# Mutating a minibinder against a Kordiimonas PAS domain-containing protein

The binder covers a largely hydrophobic surface, formed by helices and strands and edged with polar side chains, on a PAS domain-containing protein from Kordiimonas.

Target sequence, possibly one domain of the protein: MSEYTDLIKQIPLDPRPDLPIFSNILELYYSKRGSKILPSWSDFIITDFIGWHANMALSEKEGGDFRFRIFGTGFADLFGSDFTGKRLCESMAAGHTEACKAHFVNLVQEKHIGWVKGNLPIEGRDFLPFEVIDLPLQDDNGEVTKFLHFISV

Starting minibinder, 65 residues: MTFLERIQLMTKKEVKETYNFYKQLAKVAKQEVKEQGTEKNKKTLKKVIKRYKQIKKLYKKLKGQ

Computed backbone of the complex, before any changes:
């Protein structure tokens, strides 16, 4: 994705990935599937995100990219900018926009989970590791139209 | 414990994080009602707006306003 990213992975939904730092959010996400392949945004209630408010984001598909609708303050502090209302790949992954778009195209097409590891892109913090998980959400037609993103350091 | 009671126990940092979250969530909930005005979406918007107003009041108080 960028020079600070060490790993970009697309993981099948089944079996559930064993990612201990995201275990509670993965448990929540998988509990919301019901009989559907993917959860929808409407399957979550406002209390589901307690403990993650600062370190989560919600993006929505928009013309070949995604736009952040929610971008937590912790996410913003870690990346040095508030990307609320900004395009995901064109703004946050500037310089690597094509690779970012390809990653999300694959996640949309395959209905996979994204797992991204790297070091923070802030000068003086570029040795601090981060991990991000990208969790697809479907609309009423079964198409991936949103992502939940969670960051851990 | 109610949301109003819970936010009184938060640190300044947690209040700012929660304020930002509910401000953005309110915009999302409004969009969901506009796109699909189900009773579920309307009920969610009502709950989110109530919580947003509560956290906003506390946030402004802590900023000295």
């Amino acid at each position: 994705m960028s020079e600070y990213t060490d790993l970009i992975k697309q993981i099948p939904l089944d079996p559930r990935p064993d990612l201990p730092i995201f275990s509670n959010i993965l448990e929540l996400y998988y509990s919301k599937r019901g009989s559907k392949i993917l959860p929808s945004w409407s399957d979550f209630i406002i209390t589901d995100f307690i403990g993650w408010h600062a370190n989560m984001a919600l993006s929505e598909k928009e013309g070949g990219d995604f736009r952040f609708r929610i971008f937590g303050t912790g996410f913003a502090d870690l990346f040095g900018s508030d990307f609320t209302g900004k395009r995901l790949c064109e703004s946050m992954a500037a310089g690597h926009t094509e690779a970012c778009k390809a990653h999300f195209v694959n996640l949309v097409q395959e209905k996979h989970i994204g797992w991204v590891k790297g070091n923070l892109p802030i000068e003086g913090r570029d040795f601090l590791p981060f991990e991000v998980i990208d969790l697809p959400l479907q609309d009423d037609n079964g198409e991936v139209t949103k992502f939940l993103h969670f960051i851990s350091v | 414990m109610t949301f109003l009671e819970r936010i009184q126990l938060m640190t300044k940092k947690e209040v700012k994080e929660t304020y930002n979250f509910y401000k953005q969530l309110a915009k999302v909930a409004k969009q969901e009602v506009k796109e699909q005005g189900t009773e579920k979406n309307k009920k969610t918007l009502k709950k989110v707006i109530k919580r947003y107003k509560q956290i906003k009041k506390l946030y402004k108080k802590l900023k000295g306003q």

The binder's helix 2 lies across target Trp41, Ile46, Phe49, Met56 and Ile70, while its helix 3 meets target Ser42 and Ile46. Each effect reflects how a structure prediction model rates the interface, so structures and outcomes alike are computed, not measured. In each round a script mutates the incumbent, the best design so far.

## 1. Arg6 to Leu, Gln8 to Asn

In the binder's helix 1, Arg6 becomes Leu and Gln8 becomes Asn; neither original residue has a lasting target contact. The pair ranks far worse than the start and is dropped. The replacements make no stable contact either, while binder Val48 gains target Ile46 and binder Gln24 stops packing against target Thr84. These shifts do not readily explain the loss.

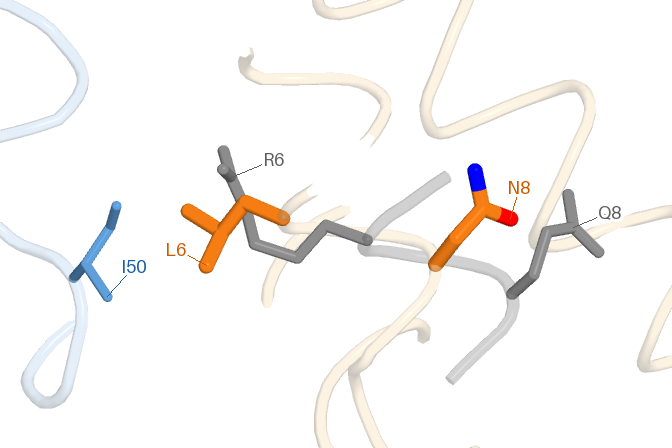
Arg6 to Leu and Gln8 to Asn with target Ile50, showing old side chains in gray, new ones in orange and target residues in blue. Only one of the repeated predictions is pictured each time, with dashes for its possible hydrogen bonds; some don't hold up in repeat predictions, and the text doesn't count them.

## 2. Lys16 to Tyr

Binder Lys16, on helix 2 and without a consistent partner on the target, becomes Tyr. The design ranks better and becomes the incumbent. Tyr16 rests against target Thr73, probably because a ring offers a firmer packing surface than a flexible lysine.

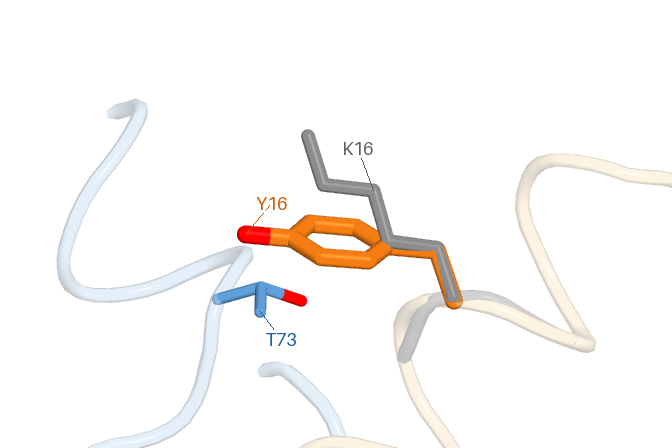
Lys16 to Tyr, shown with target Thr73.

## 3. Lys40 to Phe

Binder Lys40 in helix 3, which hydrogen bonds to the backbone of target Ser42, changes to Phe. The predicted loss is large, so Lys stays. Phe40 lies against Ser42 but cannot donate a hydrogen bond, suggesting that packing is a poor substitute here.

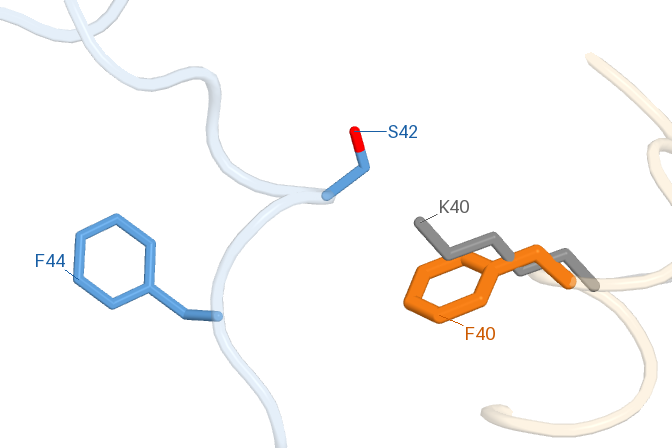
Lys40 to Phe, with target Ser42 and Phe44.

## 4. Asn20 to His, Arg51 to His

Two binder residues become His: Asn20 in helix 2, which touches target Thr73 and hydrogen bonds to the backbone of target Phe71, and Arg51 in helix 3, which leans on target Ile46. Together they give a predicted gain and join Tyr16 in the incumbent. His20 keeps Thr73 without the backbone bond, His51 only grazes Ile46, and binder Thr18 gains a hydrogen bond to target His53. That bond may help, but neither mutation can be credited separately.

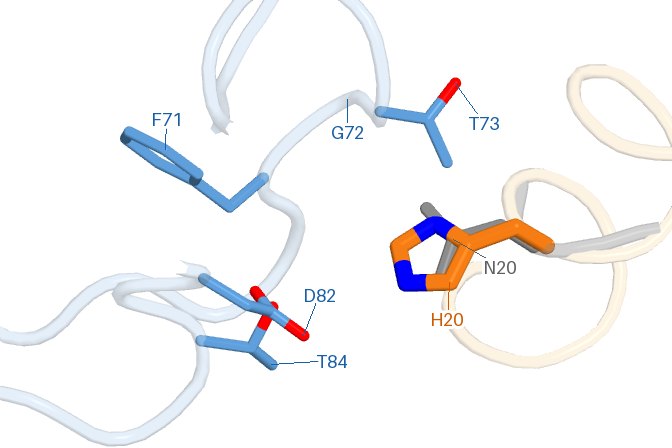
Asn20 to His, with target Phe71, Thr73, Asp82 and Thr84.

## 5. Leu25 to Tyr

Binder Leu25, seated on helix 2 against target Trp41 and Ile46, becomes Tyr. By the model, this design is far less likely to bind, and it is set aside. Tyr25 keeps both partners, but contacts around target Ile46 rearrange: binder Tyr22 trades packing for a backbone hydrogen bond, binder His51 gains contact and binder Lys47 loses it. The larger ring may crowd this site.

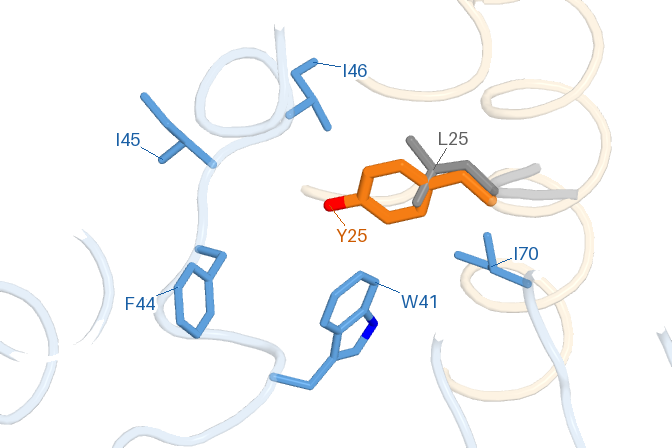
Leu25 to Tyr, with target Trp41, Ile46 and Ile70.

## 6. His20 to Leu

Leu replaces binder His20, which sits against target Thr73. The mutation is expected to reduce affinity sharply, so His remains. Leu20 still meets Thr73, but binder Tyr16 loses that residue and binder Lys47 loses target Ile46. A branched hydrocarbon may suit this polar edge poorly.

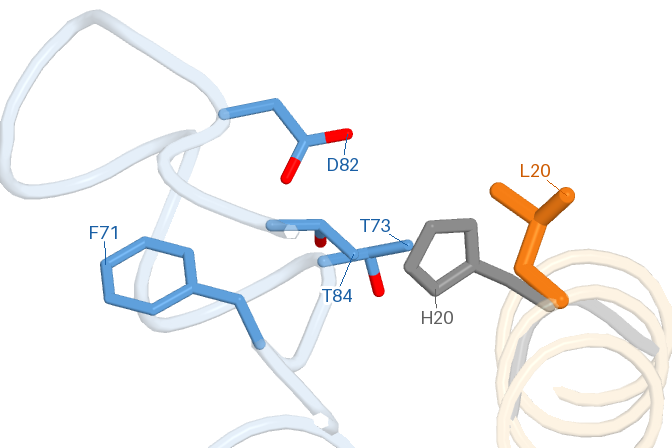
His20 to Leu, with target Phe71, Thr73, Asp82 and Thr84.

## 7. Arg6 to His

Binder Arg6, which only brushes target Thr47 in the incumbent, becomes His. It ranks far worse and is not kept. His6 reaches target Ile50, binder His20 bonds to the target's Phe71 backbone, and binder His51 meets target Ile46. Meanwhile binder Val48 leaves Ile46, and binder Gln36 loses its hydrogen bond to target Asp140. This mixed exchange offers no clear cause.

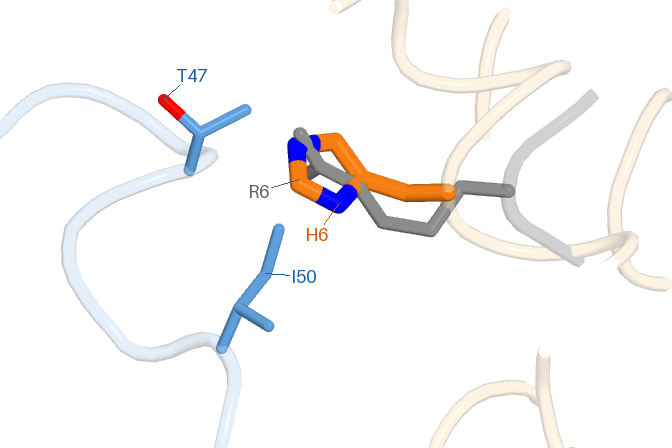
Arg6 to His, with target Thr47 and Ile50.

## 8. Phe21 to Met, Leu25 to Arg

On the binder's helix 2, Phe21, nestled among target Phe49, His53, Met56 and Ile70, becomes Met, and Leu25, against target Trp41 and Ile46, becomes Arg. A large predicted loss leaves the incumbent in place. Met21 misses Ile70, and Arg25 gives up Trp41, though it touches Ile46 and hydrogen bonds to its backbone. Thinner packing and a charge on a nonpolar surface could both contribute.

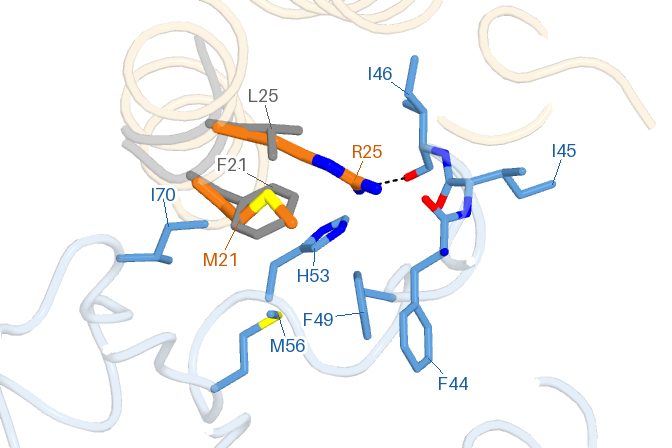
Phe21 to Met and Leu25 to Arg, with target Ile46, Phe49, His53, Met56 and Ile70.

## 9. Glu35 to Ile

Binder Glu35 in helix 2, close to the similarly charged target Glu60, becomes Ile. The ranking is essentially unchanged, and Glu is retained. Ile35 removes the charge but finds no regular partner, so any repulsion here is probably minor.

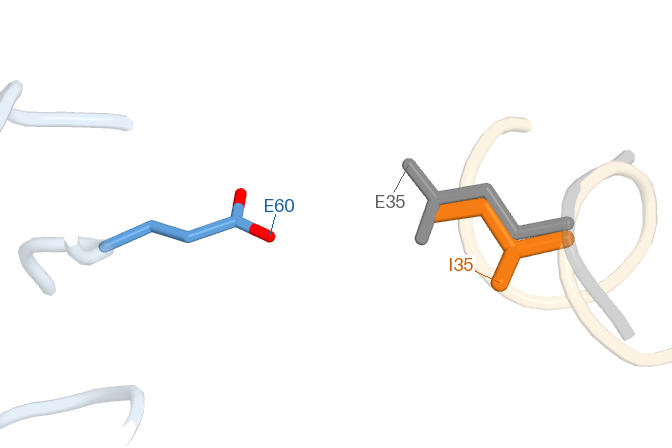
Glu35 to Ile, with target Glu60.

## 10. Glu17 to Lys

Binder Glu17, a helix 2 residue touching target Ala54, switches to Lys. The model makes binding much less likely, and the incumbent stands. Lys17 still touches Ala54. Charge reversal may be responsible, but the contacts do not show how.

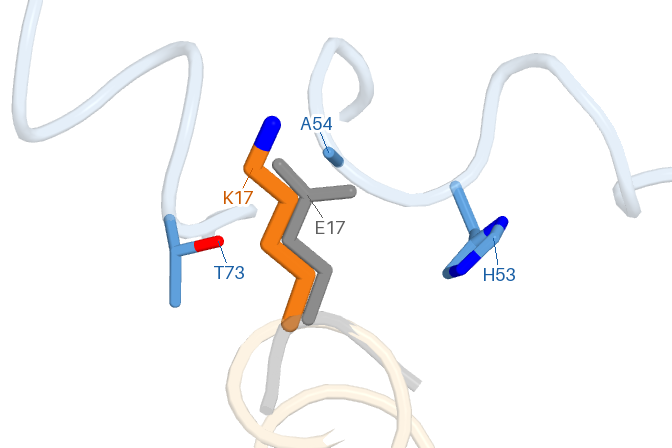
Glu17 to Lys, with target His53, Ala54 and Thr73.

## 11. Tyr16 to Leu, Leu25 to Glu

Binder Tyr16, against target Thr73, becomes Leu, while binder Leu25, against target Trp41 and Ile46, becomes Glu. The combination ranks far worse and is discarded. The model cannot place the binder reliably, so new contacts cannot be read. Burying a carboxylate is a plausible cost, though losing the Tyr16 ring may also matter.

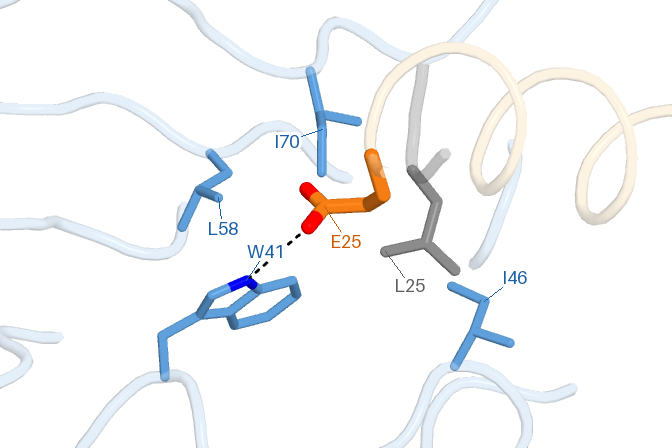
Leu25 to Glu, with target Trp41, Ile46, Leu58 and Ile70.

## 12. His51 to Tyr

Binder His51, in marginal contact with target Ile46, becomes Tyr. This is expected to enhance affinity, and the incumbent now carries Tyr16, His20 and Tyr51. Tyr51 lies across target Ile46 and Thr47, binder Phe3 gains target Ile50, and binder Tyr22 hydrogen bonds to the Ile46 backbone, although binder Lys47 loses Ile46. The larger ring seems to cover this patch more fully.

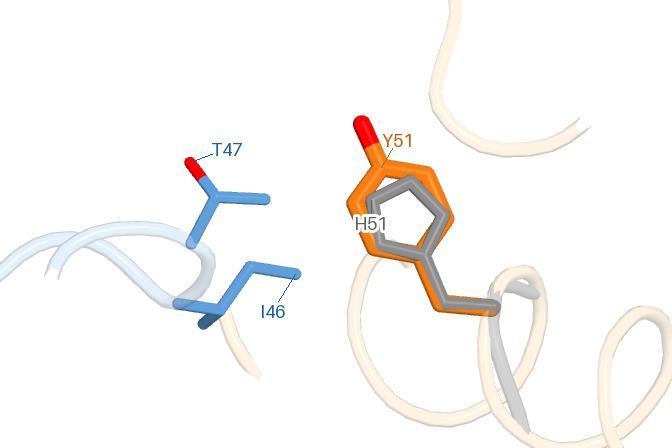
His51 to Tyr, with target Ile46 and Thr47.

## 13. Phe3 to Leu, Phe21 to Ser

Binder Phe3 in helix 1, touching target Ile50, becomes Leu, and binder Phe21, among target Phe49, His53, Met56 and Ile70, becomes Ser. Predicted binding falls steeply, and neither mutation is kept. No dependable binding arrangement emerges. Serine probably leaves the hydrophobic site unfilled, but the share due to Leu3 is unknown.

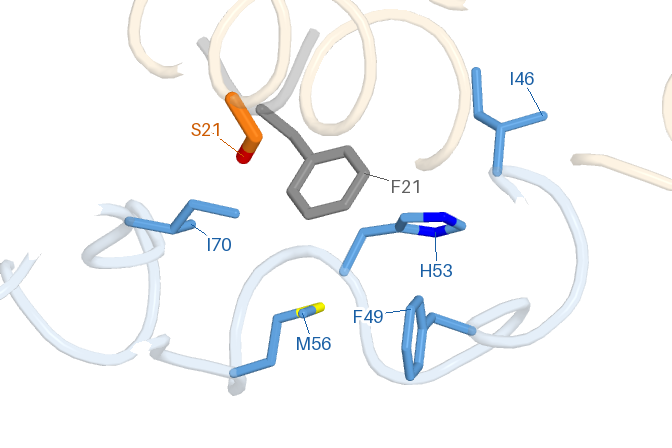
Phe21 to Ser, with target Phe49, His53, Met56 and Ile70.

## 14. Val48 to Ala

Binder Val48 in helix 3, which contacts target Ile46, shrinks to Ala. The design ranks about level with the incumbent, which keeps Val. Ala48 scarcely reaches Ile46, suggesting that this contact contributes little.

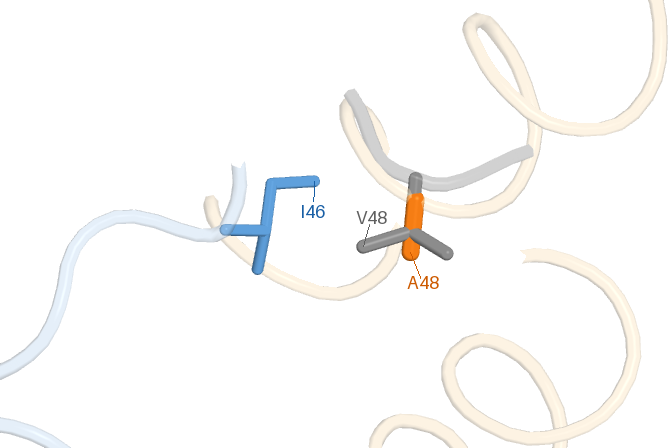
Val48 to Ala, with target Ile46.

## 15. Glu17 to Asn, His20 to Lys

Binder Glu17, on target Ala54, becomes Asn, and binder His20, on target Thr73, becomes Lys. The result is a large predicted loss, and both are dropped. Each position keeps its partner, Asn17 adds a hydrogen bond to Thr73, and binder Lys47 regains target Ile46. However, binder Phe3 leaves target Ile50, and binder Thr18 and Gln36 lose their bonds to target His53 and Asp140, respectively. The shift toward positive charge may unsettle the wider interface.

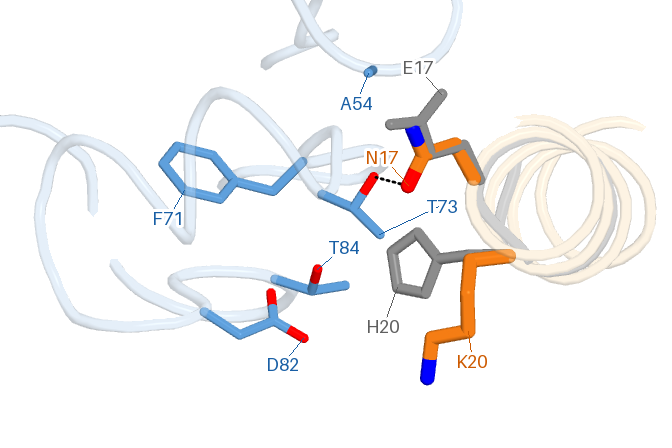
Glu17 to Asn and His20 to Lys, with target Ala54, Phe71 and Thr73.

## 16. Glu17 to Lys, Lys40 to Gln

Binder Glu17, beside target Ala54, becomes Lys, and binder Lys40, which touches target Ser42 and bonds to its backbone, becomes Gln. By the model, binding is far less likely, so the incumbent holds. The binder's placement is too uncertain to interpret. Lys17 alone is costly in round 10 and may suffice here, leaving the effect of Gln40 unresolved.

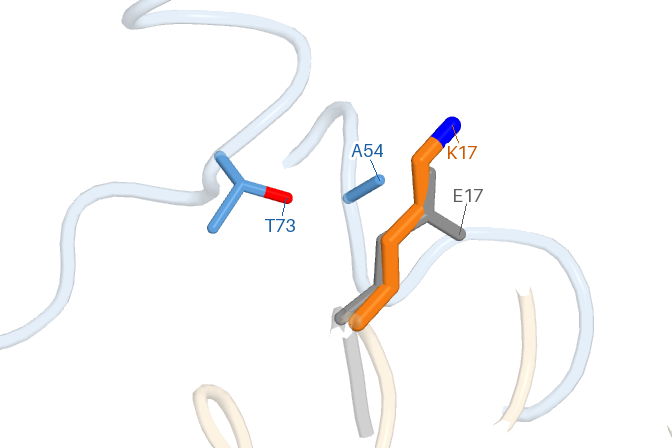
Glu17 to Lys, with target Ala54 and Thr73.

## 17. Leu25 to Phe

Phe replaces binder Leu25 against target Trp41 and Ile46. The design ranks far worse, and Leu stays. Phe25 keeps both partners and adds target Phe49 and Ile70. Binder Thr18 and Tyr22 also pack against target His53, and binder Lys40 forms a salt bridge with target Asp43. Yet binder Phe3 loses target Ile50, and Tyr22 loses its bond to the Ile46 backbone. As with Tyr, a ring may be too bulky here, shifting the binder despite the added contacts.

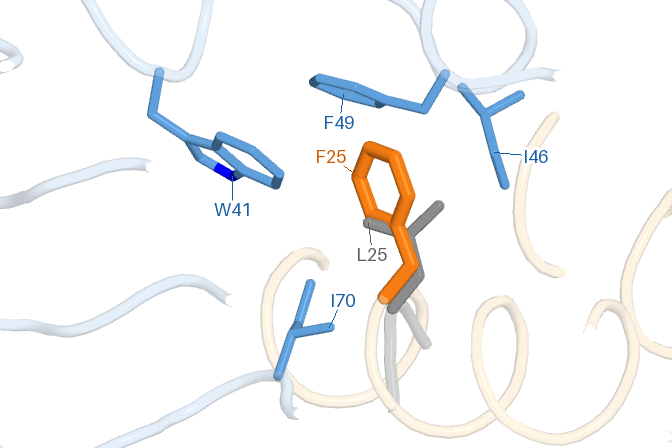
Leu25 to Phe, with target Trp41, Ile46, Phe49 and Ile70.

## The resulting design

The best design comes from round 12 and ranks far better than the start. It carries Lys16 to Tyr, Asn20 to His and Arg51 to Tyr, the last by way of His.

Final sequence: MTFLERIQLMTKKEVYETYHFYKQLAKVAKQEVKEQGTEKNKKTLKKVIKYYKQIKKLYKKLKGQ

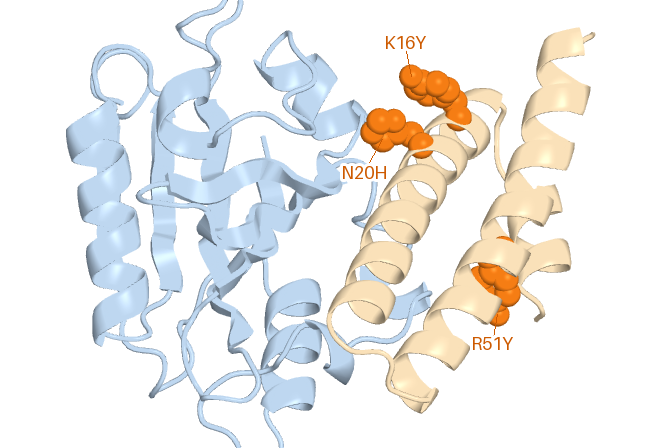
The final complex, with the target in pale blue, the binder in pale orange and side chains that differ from the start as orange spheres.

## What this target wants from a binder

The predictions favor a closely fitted hydrophobic face on binder helix 2: an aromatic Phe21 among target Phe49, His53, Met56 and Ile70, and a medium-sized aliphatic Leu25 against target Trp41 and Ile46. Support for Phe21 comes only from paired mutations. Binder Val28, also on Trp41, and binder Glu32, salt-bridged to target Lys146, extend this face but are untested.

Around that core, the model prefers binder Tyr16 and the polar ring of His20 at target Thr73, binder Tyr51 over target Ile46 and Thr47, and a hydrogen bond donor, binder Lys40, at the target's Ser42 backbone. It also favors keeping binder Glu17 and Arg6, for reasons the contacts leave unclear. Binder positions 35 and 48 tolerate the replacements tried.

The predictions argue against aromatic rings at binder position 25, Lys at 17, Leu at 20 and Phe at 40. Paired mutations also caution against charge at 25 and smaller side chains at 21. Added contacts alone are a poor guide, since several designs that gain them lose others and rank far worse.